# Fitting a minibinder to a bacterial luciferase-like protein

The surface this binder covers is built largely from loops, around a pocket lined with aromatic and aliphatic side chains. Several arginines and histidines border it, offering charges and hydrogen bonds. It belongs to a bacterial luciferase-like domain-containing protein, and the 94-residue minibinder meets it with two helices and the long loop between them.

Target sequence: MQFGIFDHLDNDHLPVGAFYEERLRLLELYDRAGFYCWHVAEHHATALGMAPSPNLFLAAASQRTKRLRFGPMVYALPLYHPLRLAEEIAMLDQLSGGRLDMGFGRGSSPVEIEYFGVPAQETEAIYRRNLPRVLEALASGRMHVPELDEQYRDIDLRVLSLQKPHPPVWYGVHTEASAERAARNGWTILNLDVKADVQACNRIFREVWAREQAGKPLPLMGLGRFVVVAETDEQALATARRAYLRWHDGFTFLFRKLGRSMNHARPPTWDGLVEQGRGIAGSPATVQAYLAEELQATASNYCVLQPAFGDQSFEEISRTIGLFQAEIMPHLRTLATVPASA

Starting binder: MFLNDKEYEDYKKEVIDNAFGDGDFSKYNIQSELGAPDDDEEFLQLQKAYYKYFLDMVEKNKKLTDDQKERLIKLLNKKYKEFLKEFFKRVAEK

The two are predicted to dock like this:
């Protein structure tokens, strides 16, 4: 069993510079606590947008941490020039000593895509064109751009990634189709959906992997949940109920600002989120029992926490991580599903 | 205890908003913490999964009367049919 962190890097309660320092201190804590990877979202023009360039924040993170892996989950690929992105990935991988894990997607919000002048309906085509272009350039050291004038079509990269053929590719899974796609491509996965859907996706992923990736060990198959740990259930619930309102406000902000309703919005309260099966707050015993059931039911081998959200203090987040490391992580490590190569 | 009329209307609004948003399927109002679905096929699967999830949740809700369940399930079914009509219209126009 491996353990990870998912973080939106959301802030509307601290001066921005102080927030960045606080988050970098949390990354040092995750590194010492033995977490595998810190996954960060990319957002723009919202409280969740404190890493509008994930690579800039991760460059700072790389100099504050020693063993912790990290990466975007996911790059909003249509917002990037593919050459610029390949260059930044190569630099970040070198600066981190090969600790970059990189996720790619169409972007999380059509509003944010539109702010960049990219029509939301074009994002699929851009993603399909540019993803292989970035990966092939990193692997070969050369980007081919057939749209340019003939003399500019072949571009040699001066900085290459440390990891070969490129940093590991991660994929956000929402459906059986996306699980199948990830397995065919040999990608590592994270899924934040409800237990039954994750179980179905993981079954398909294992089946397709066994067929298409024969002879390769299963990668990490991540299950993500909002998690708050305190000494008592009541303390943890009080923290989660307060902090989730701020996170949810940031999550829905751009749609509300433009008078648009969001499909698949999360419930507006912590209690609704728990009822939906997307989070847990409690004592170490309560959280351990919840996560053990979820990991076993879904046959997941990578337990991902979303512990840092809303207006939580450094102390409140550190309490979650300290209690998790000391009283939960040892019990979850004994579950019989961890791949040897994770 | 069953929901009163106001509590039922609030619950109904929450369910419909979470499942379908404002019902304007002419634009993908795509929501995901891990990024939008990659293509139209994945979007259809995700919308179907949410629709089925909320149908099951409503059916199992012990705070709803049989009449409240029936009315909300009928509304969910109507909204899903409207989604399918708009979705396939848009796919055909590509």
């Amino acid at each position: 069993m491996q353990f990870g962190i998912f973080d939106h890097l959301d802030n509307d309660h601290l001066p921005v510079g102080a927030f960045y320092e606080e988050r970098l201190r949390l990354l040092e804590l995750y590194d010492r606590a033995g977490f595998y990877c810190w996954h960060v979202a990319e957002h723009h023009a919202t409280a969740l947008g404190m890493a509008p360039s994930p690579n800039l924040f991760l460059a700072a993170a790389s100099q504050r941490t020693k063993r912790l892996r990290f990466g975007p989950m996911v790059y909003a690929l249509p917002l990037y020039h593919p050459l610029r992105l390949a260059e930044e990935i190569a630099m970040l991988d070198q600066l981190s000593g090969g600790r970059l894990d990189m996720g790619f997607g169409r972007g999380s919000s059509p509003v944010e895509i539109e702010y960049f002048g990219v029509p939301a309906q074009e994002t699929e085509a851009i993603y399909r064109r540019n993803l292989p272009r970035v990966l092939e350039a990193l692997a070969s050291g050369r980007m081919h751009v057939p749209e340019l004038d003939e003399q500019y079509r072949d571009i040699d990269l001066r900085v290459l990634s440390l990891q070969k053929p490129h940093p590991p590719v991660w994929y956000g899974v929402h459906t059986e189709a996306s699980a199948e796609r990830a397995a065919r491509n040999g990608w590592t996965i994270l899924n934040l959906d409800v237990k039954a859907d994750v179980q179905a996706c993981n079954r398909i992923f294992r089946e397709v992997w066994a067929r298409e990736q024969a002879g390769k060990p299963l990668p990490l198959m991540g299950l993500g949940r909002f998690v708050v740990v305190a000494e008592t259930d009541e303390q943890a619930l009080a923290t989660a109920r307060r902090a989730y309102l701020r996170w949810h406000d940031g999550f829905t902000f751009l749609f509300r600002k433009l008078g648009r309703s969001m499909n698949h919005a999360r419930p507006p309260t912590w209690d609704g989120l728990v009822e939906q099966g997307r989070g847990i707050a409690g004592s170490p015993a309560t959280v351990q029992a919840y996560l053990a059931e979820e990991l076993q039911a879904t046959a997941s081998n990578y337990c991902v926490l979303q512990p840092a959200f809303g207006d939580q203090s450094f102390e409140e987040i550190s309490r979650t991580i300290g209690l998790f490391q000391a009283e939960i992580m040892p019990h979850l490590r004994t579950l019989a599903t961890v791949p040897a190569s994770a | 205890m069953f929901l009163n009329d106001k509590e039922y209307e609030d619950y109904k609004k929450e369910v419909i908003d979470n499942a379908f948003g404002d019902g304007d399927f002419s634009k993908y109002n795509i929501q995901s913490e891990l990024g939008a679905p990659d293509d139209d096929e994945e979007f259809l699967q995700l919308q179907k999964a949410y629709y089925k999830y909320f149908l099951d949740m409503v059916e199992k809700n012990k705070k709803l009367t049989d009449d409240q369940k029936e009315r909300l399930i009928k509304l969910l079914n109507k909204k899903y049919k409207e989604f399918l009509k708009e979705f396939f219209k848009r796919v055909a126009e590509k």

Nothing here has been measured in an assay: all structures and effects on binding are a model's predictions.

Each variant is built on, and compared with, the best design so far, called the template. Mutations are always in the binder, and the partners a binder residue touches are always the target's.

## 1. D38I and E42S

Problem: Binder Asp38 contacts Arg106, Tyr127 and Tyr171, Glu42 contacts Thr175 and Ser178, and both form salt bridges with Arg181. Does D38I with E42S favour or disfavour binding?

Solution: It strongly disfavours predicted binding, and the model cannot place the binder reliably. Removing two acidic partners of target Arg181 is a likely cause.

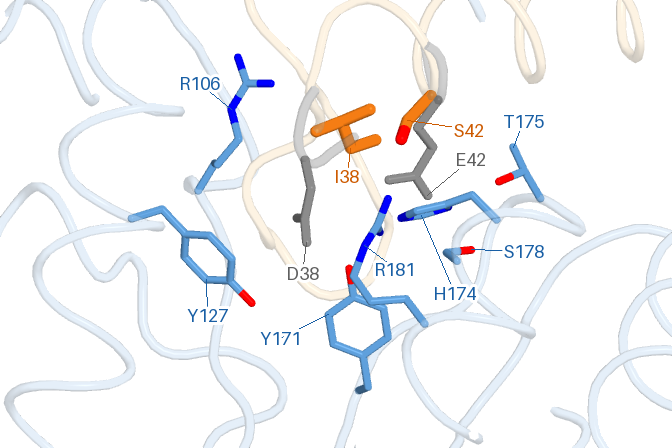
D38I and E42S laid onto the template's pose near target Arg106, Tyr171 and Arg181, with old side chains gray, new ones orange and target residues blue. Here and below, any dashes link polar atoms that lie close in one sampled model; only those that persist from model to model count as bonds in the text.

## 2. G21L and E33H

Problem: The backbone of binder Gly21 hydrogen-bonds to Asn263, while Glu33 sits among His8, Leu192, Trp247 and Phe251 and pairs with Arg266. Is G21L with E33H affinity-enhancing, affinity-reducing or neutral?

Solution: Sharply affinity-reducing, by prediction. No dependable complex emerges. Histidine cannot supply the negative charge, and leucine may restrict the loop, so either could be responsible.

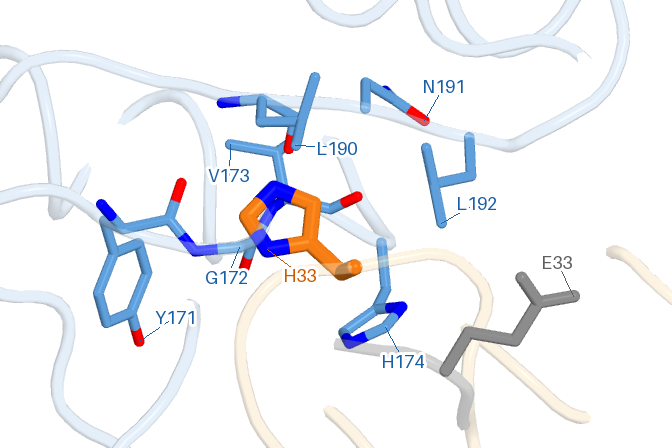
E33H overlaid on the template's pose, with target His174, Leu190 and Leu192.

## 3. Y28R and F43P

Problem: Binder Tyr28, in the loop, only grazes Pro110, and Phe43, in the second helix, hardly reaches Asn263. What is the verdict on Y28R with F43P?

Solution: Highly detrimental in the model, which leaves the docking uncertain. With so little direct contact to lose, the trouble may be proline distorting the helix, or arginine approaching an already positive surface.

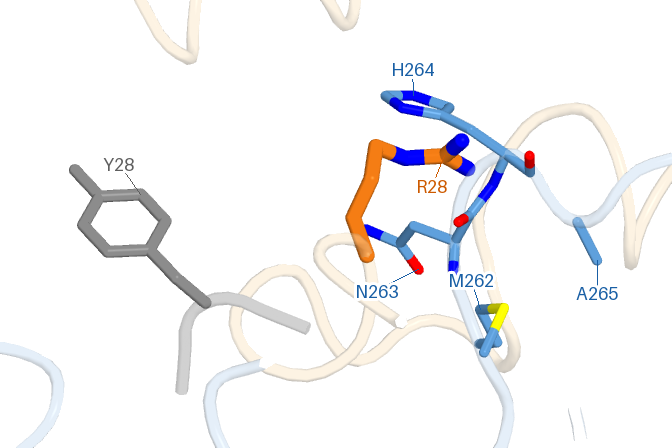
Y28R superimposed on the template's pose, with target Met262, Asn263 and His264.

## 4. N29T and G35Y

Problem: Binder Asn29 rests against Phe255 and hydrogen-bonds to Arg260 and Asn263, and the Gly35 backbone bonds to His174. Should we worry that N29T with G35Y might wreck binding?

Solution: Yes, binding is predicted to worsen greatly, with no trustworthy placement. Glycine permits tight turns in small spaces, which tyrosine may prevent, though N29T could contribute too.

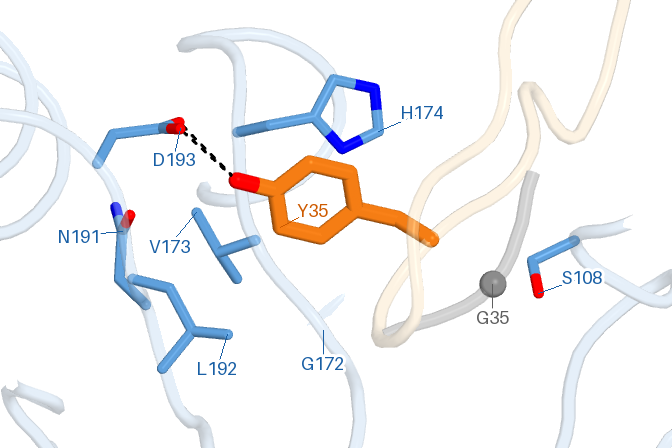
G35Y with target Ser108, His174 and Leu192.

## 5. G21Q and G35N

Problem: Binder Gly21 and Gly35 use their backbones to bond to Asn263 and His174, respectively. Is G21Q with G35N predicted to strengthen or weaken binding?

Solution: It is predicted to weaken it. The arrangement is too uncertain to read contacts from, but at least one site may need glycine's small size or flexibility.

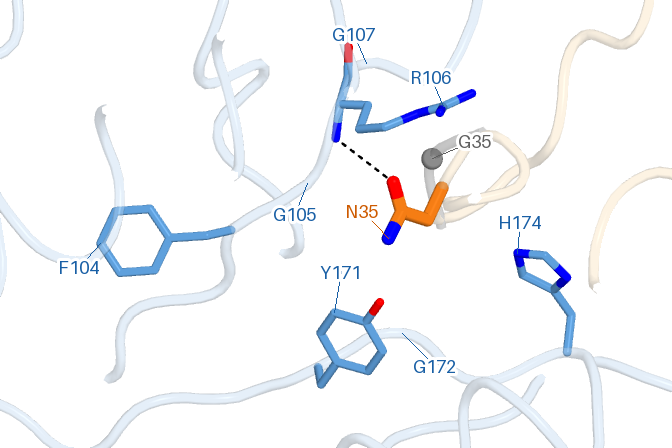
G35N with target Arg106, Gly107 and His174.

## 6. I30V and D38E

Problem: Binder Ile30 brushes Ser108, Ser109, Pro110 and Phe255. Asp38 contacts Arg106, Tyr127 and Tyr171 and pairs with Arg181. Does I30V with D38E favour or disfavour binding?

Solution: It favours predicted binding, and this variant becomes the template. Glu38 keeps those partners and adds a salt bridge to Arg128, while Val30 still makes only glancing contact. Binder Tyr28 also settles against Arg106. Glutamate's extra methylene plausibly lets one acid reach two arginines, although neither mutation is tested alone.

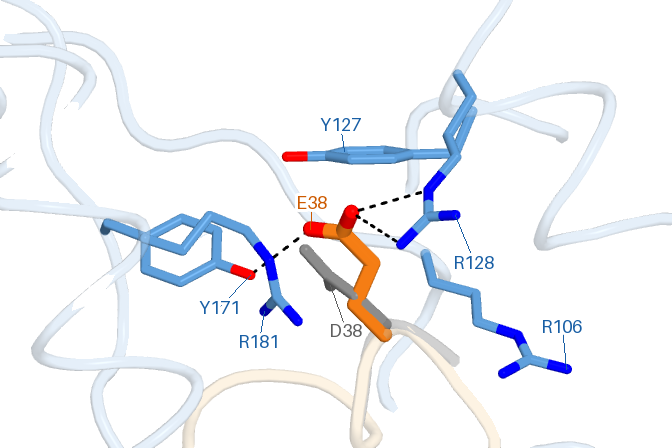
D38E with target Tyr127, Arg128, Tyr171 and Arg181.

## 7. A19V, Q31E, E38F and Q45I

Problem: Binder Ala19 skims His264, and Gln31 hydrogen-bonds to Ser109 and the Phe251 backbone. Glu38 bridges Arg128 and Arg181, and Gln45 bonds to Thr175 and Ala177. How would you classify A19V, Q31E, E38F and Q45I together?

Solution: As strongly affinity-reducing in the prediction, which finds no convincing fit. Phenylalanine and isoleucine cannot make the polar side-chain bonds they replace, which probably accounts for part of the loss.

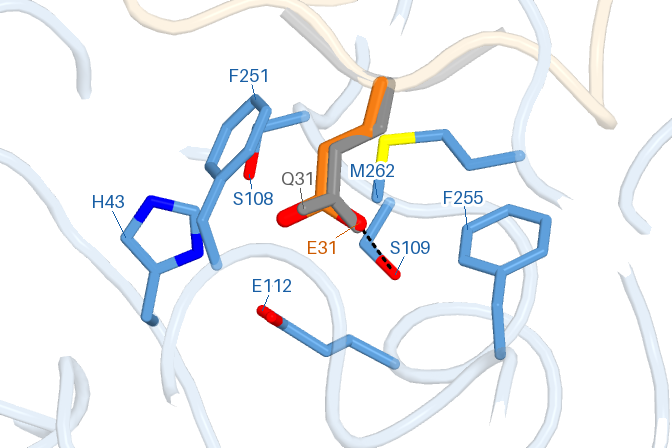
Q31E with target Ser109, Glu112, Phe251 and Phe255.

## 8. A19G and L34F

Problem: Binder Ala19 scarcely meets His264, whereas Leu34 nestles among Phe6, Gly172, Leu190 and Leu192. What is the verdict on A19G with L34F?

Solution: Very detrimental to modelled binding, and the binder's position is unresolved. The ring may be too bulky for leucine's pocket, and glycine may loosen the first helix.

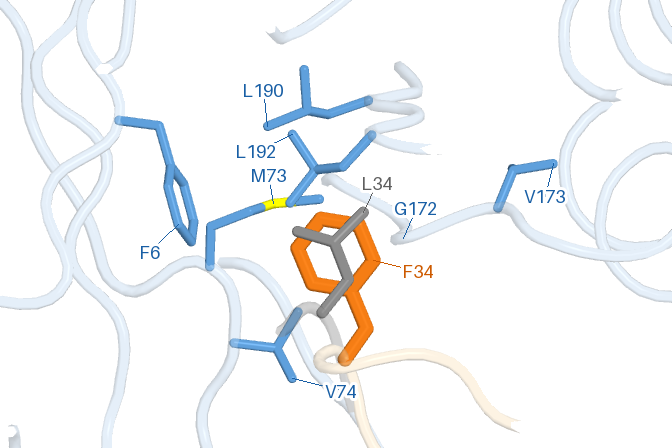
L34F with target Phe6, Met73, Leu190 and Leu192.

## 9. Y28Q and L34H

Problem: Binder Tyr28 leans on Arg106, and Leu34 occupies the pocket by Phe6 and Leu190. Is Y28Q with L34H cause for concern?

Solution: Yes, binding is expected to worsen. His34 hydrogen-bonds to the backbones of Val173 and Leu192 but loses Phe6 and Leu190. Gln28 hardly reaches Arg106, and binder Ala36 loses its bond to Gly107. The new polar bonds apparently do not repay the lost packing.

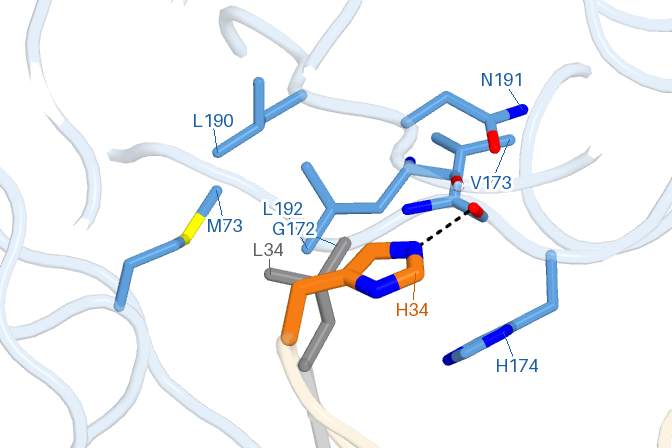
L34H with target Gly172, Val173, His174 and Leu192.

## 10. E33P and E38D

Problem: Binder Glu33 pairs with Arg266 beside Trp247 and Phe251, and Glu38 pairs with Arg128 and Arg181. Should E33P with E38D strengthen or weaken binding?

Solution: It is predicted to weaken it severely, leaving no credible complex. The starting design accommodates Asp38, so suspicion falls mainly on proline, which removes a charge and constrains the backbone.

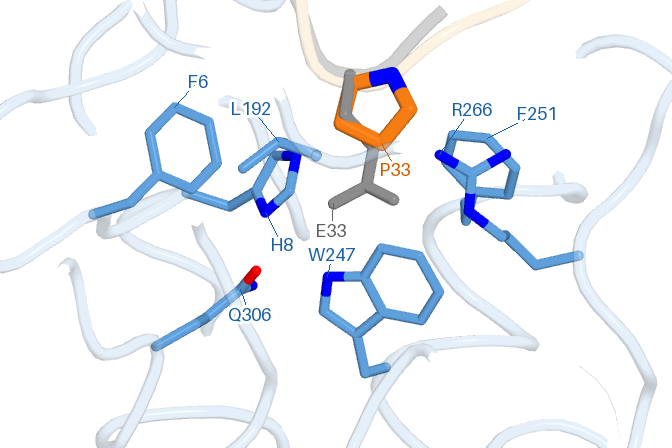
E33P with target His8, Trp247, Phe251 and Arg266.

## 11. Y28N, Q31S, S32T and Y53V

Problem: Binder Tyr28 lies against Arg106, and Gln31 contacts Ser109, Phe251, Phe255 and Met262. Ser32 shares a backbone bond with Ser108, and Tyr53 touches Gln276. Do Y28N, Q31S, S32T and Y53V favour or disfavour binding?

Solution: They favour computed binding, and all four enter the template. Asn28 hydrogen-bonds to Arg106 and touches Ala120, while Ser31 bonds to the Ser108 backbone. Thr32 rests on His174, and Val53 reaches Val194 as well as Gln276. Compact side chains may seat the binder more closely, but the credit cannot be divided.

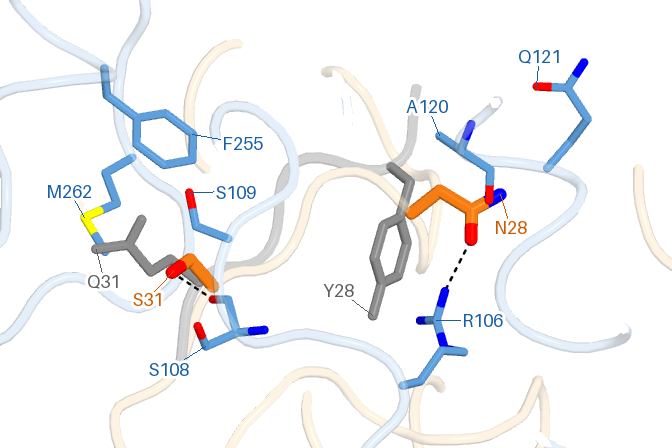
Q31S and Y28N with target Arg106, Ser108, Ala120 and Phe255.

## 12. N18H, V30I, L34E and E38T

Problem: Binder Asn18 and Val30 both contact His264, Leu34 fills the nonpolar pocket, and Glu38 bridges Arg128 and Arg181. Are N18H, V30I, L34E and E38T together affinity-enhancing, affinity-reducing or neutral?

Solution: Heavily affinity-reducing, according to a model that cannot settle on a placement. Burying a charge at position 34 while removing one from between the arginines is probably costly.

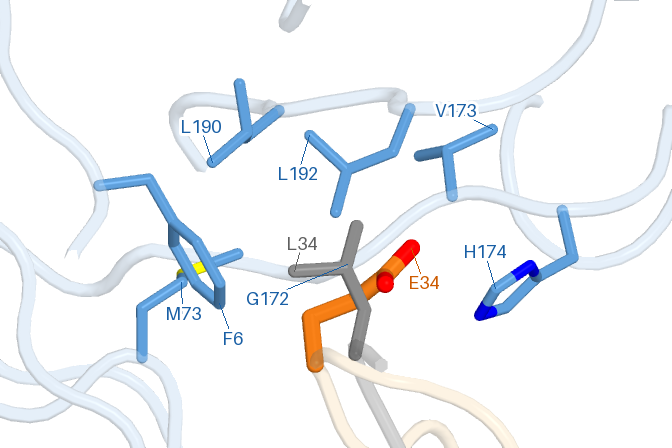
L34E with target Phe6, Leu190 and Leu192.

## 13. D22E, E42H, Q45Y and Q47L

Problem: Binder Asp22 pairs with Arg260, and Glu42 with Arg181. Gln45 hydrogen-bonds to Thr175 and Ala177, and Gln47 to Asn263 and His264. What is the verdict on D22E, E42H, Q45Y and Q47L?

Solution: Predicted to be highly detrimental, with no reliable geometry to inspect. The second helix presumably gives up a salt bridge and several hydrogen bonds at once.

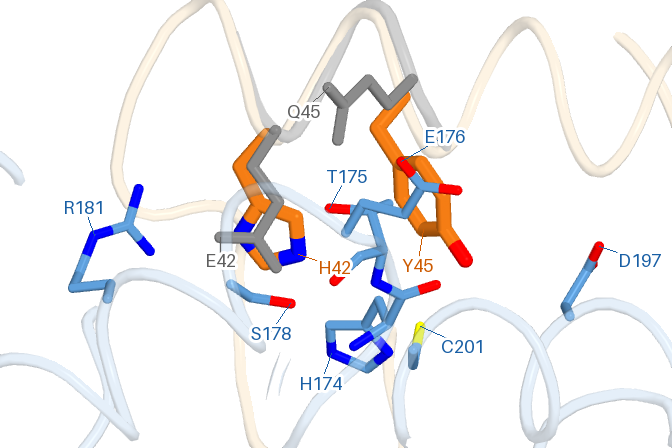
Q45Y and E42H laid onto the template's pose, with target Thr175, Ser178 and Arg181.

## 14. N28E, E33Y, E38D and Q45A

Problem: Binder Asn28 bonds to Arg106, Glu33 to Arg266 and Gln306, Glu38 to Arg128 and Arg181, and Gln45 to Thr175 and Ala177. Should N28E, E33Y, E38D and Q45A worry us?

Solution: Yes, predicted binding falls steeply. Tyr33 still fits among the aromatic residues but makes no salt bridge, and Asp38 keeps Arg181 but loses Arg128. Glu28 and Ala45 lack their predecessors' hydrogen bonds. Packing alone seems unable to replace this polar network.

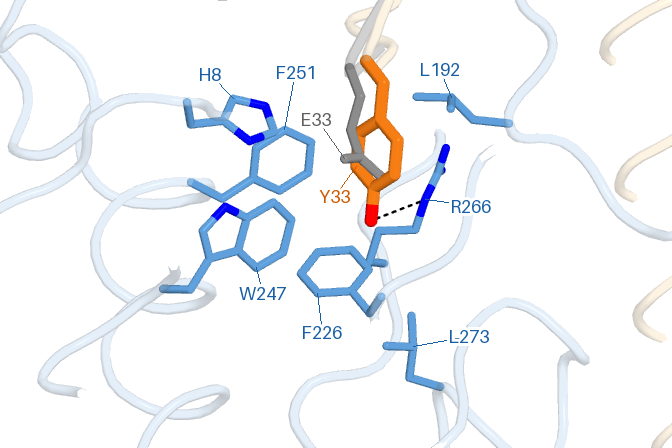
E33Y with target Phe226, Trp247, Phe251 and Arg266.

## 15. E14Y and N18A

Problem: In the binder's first helix, Glu14 touches Pro268, while Asn18 touches Ala265 and shares a backbone bond with His264. Is E14Y with N18A predicted to strengthen or weaken binding?

Solution: It is predicted to strengthen it, and both mutations join the template. Tyr14 lies along Ala265, Arg266, Pro267 and Pro268 and hydrogen-bonds to the Ala265 backbone. Ala18 keeps the His264 bond, though binder Glu38 loses its backbone bond to Arg106. An aromatic ring against prolines is a plausible source of the gain, but alanine's preference for helices may also help.

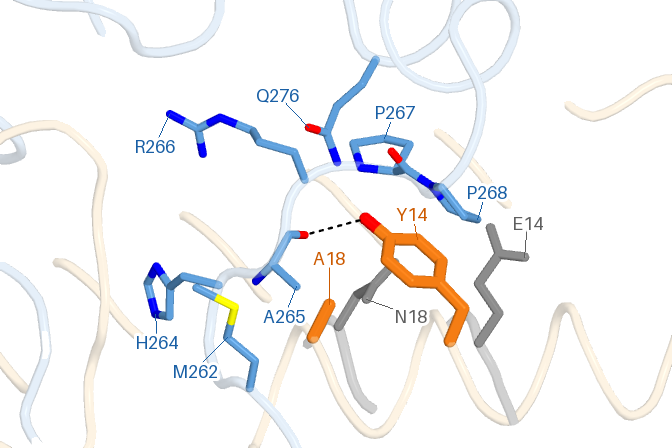
N18A and E14Y with target His264, Ala265, Pro267 and Pro268.

## 16. D17E, N28K, S31F and Y50D

Problem: Binder Asp17 hydrogen-bonds to Ser261, Asn28 to Arg106 and Ser31 to the Ser108 backbone, while Tyr50 rests on His264. Do D17E, N28K, S31F and Y50D favour or disfavour binding?

Solution: They disfavour it in the model. Phe31 packs widely, including against Phe251 and Phe255, and Asp50 bonds to His264. However, the hydrogen bonds from positions 17, 28 and 31 disappear, as do those from binder Asp22 to Ser261. These losses probably outweigh the gains, and target Arg106 may repel the lysine.

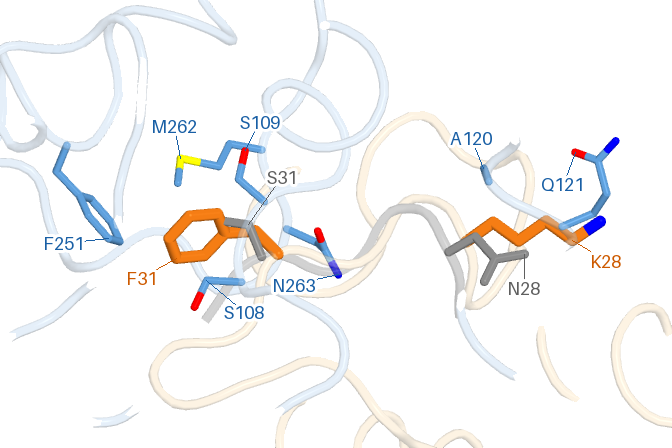
S31F and N28K with target Ser108, Ala120, Phe251 and Met262.

## 17. Y14V, G21T, S31Q and Q47L

Problem: Binder Tyr14 covers Ala265 through Pro268, and Gly21 lightly meets Ser261 and Asn263. Ser31 bonds to Ser108, and Gln47 to Asn263 and His264. How would you classify Y14V, G21T, S31Q and Q47L together?

Solution: As affinity-reducing, by prediction. Thr21 and Gln31 gain hydrogen bonds, both reaching Asn263 through their backbones, but Val14 retains only Pro268 and Leu47 merely touches Asn263. Losing the tyrosine's broad contact and the bonds of Gln47 likely dominates.

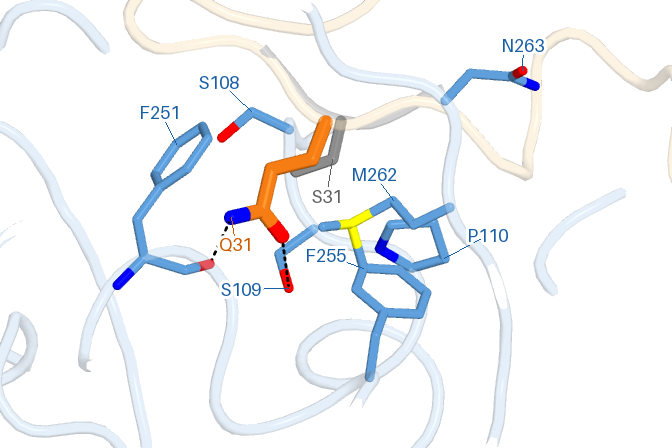
S31Q with target Ser109, Phe251, Phe255 and Asn263.

## What this target wants

The best design is variant 15, which carries E14Y, N18A, Y28N, I30V, Q31S, S32T, D38E and Y53V. It is predicted to bind far better than the starting design, and its interface is modelled with confidence.

Final binder: MFLNDKEYEDYKKYVIDAAFGDGDFSKNNVSTELGAPEDDEEFLQLQKAYYKVFLDMVEKNKKLTDDQKERLIKLLNKKYKEFLKEFFKRVAEK

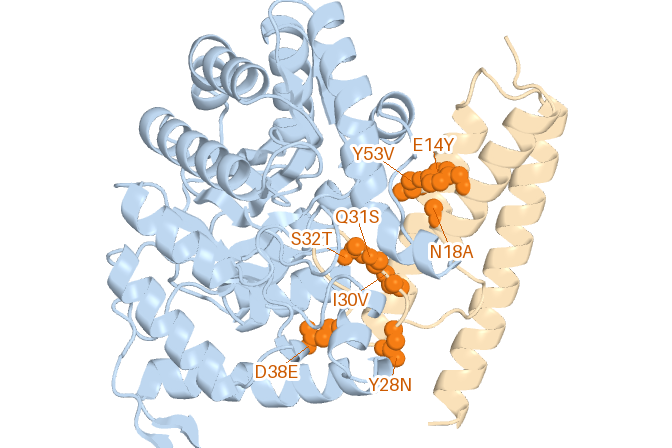
The whole final complex, with the target pale blue, the binder pale orange and side chains that differ from the start as orange spheres.

The predictions favour a binder whose loop carries the core of the interface. Binder Leu34 fills the pocket by Phe6, Leu190 and Leu192, and Glu33 pairs with Arg266. An acidic cluster of binder Glu38, Asp39 and Glu42 faces Arg128 and Arg181, with glutamate the favoured choice at 38. Compact polar residues suit binder positions 28, 31 and 32, and glycine remains at 21 and 35.

On the helices, the predictions favour binder Tyr14 against the target's Pro267 and Pro268, along with hydrogen-bonding glutamines at 45 and 47.

They argue against removing the acids at 33, 38 and 42, placing a bulky or polar residue at 34, enlarging the loop glycines, or putting proline in the second helix. Because every variant changes several residues, each of these preferences remains an inference from combinations.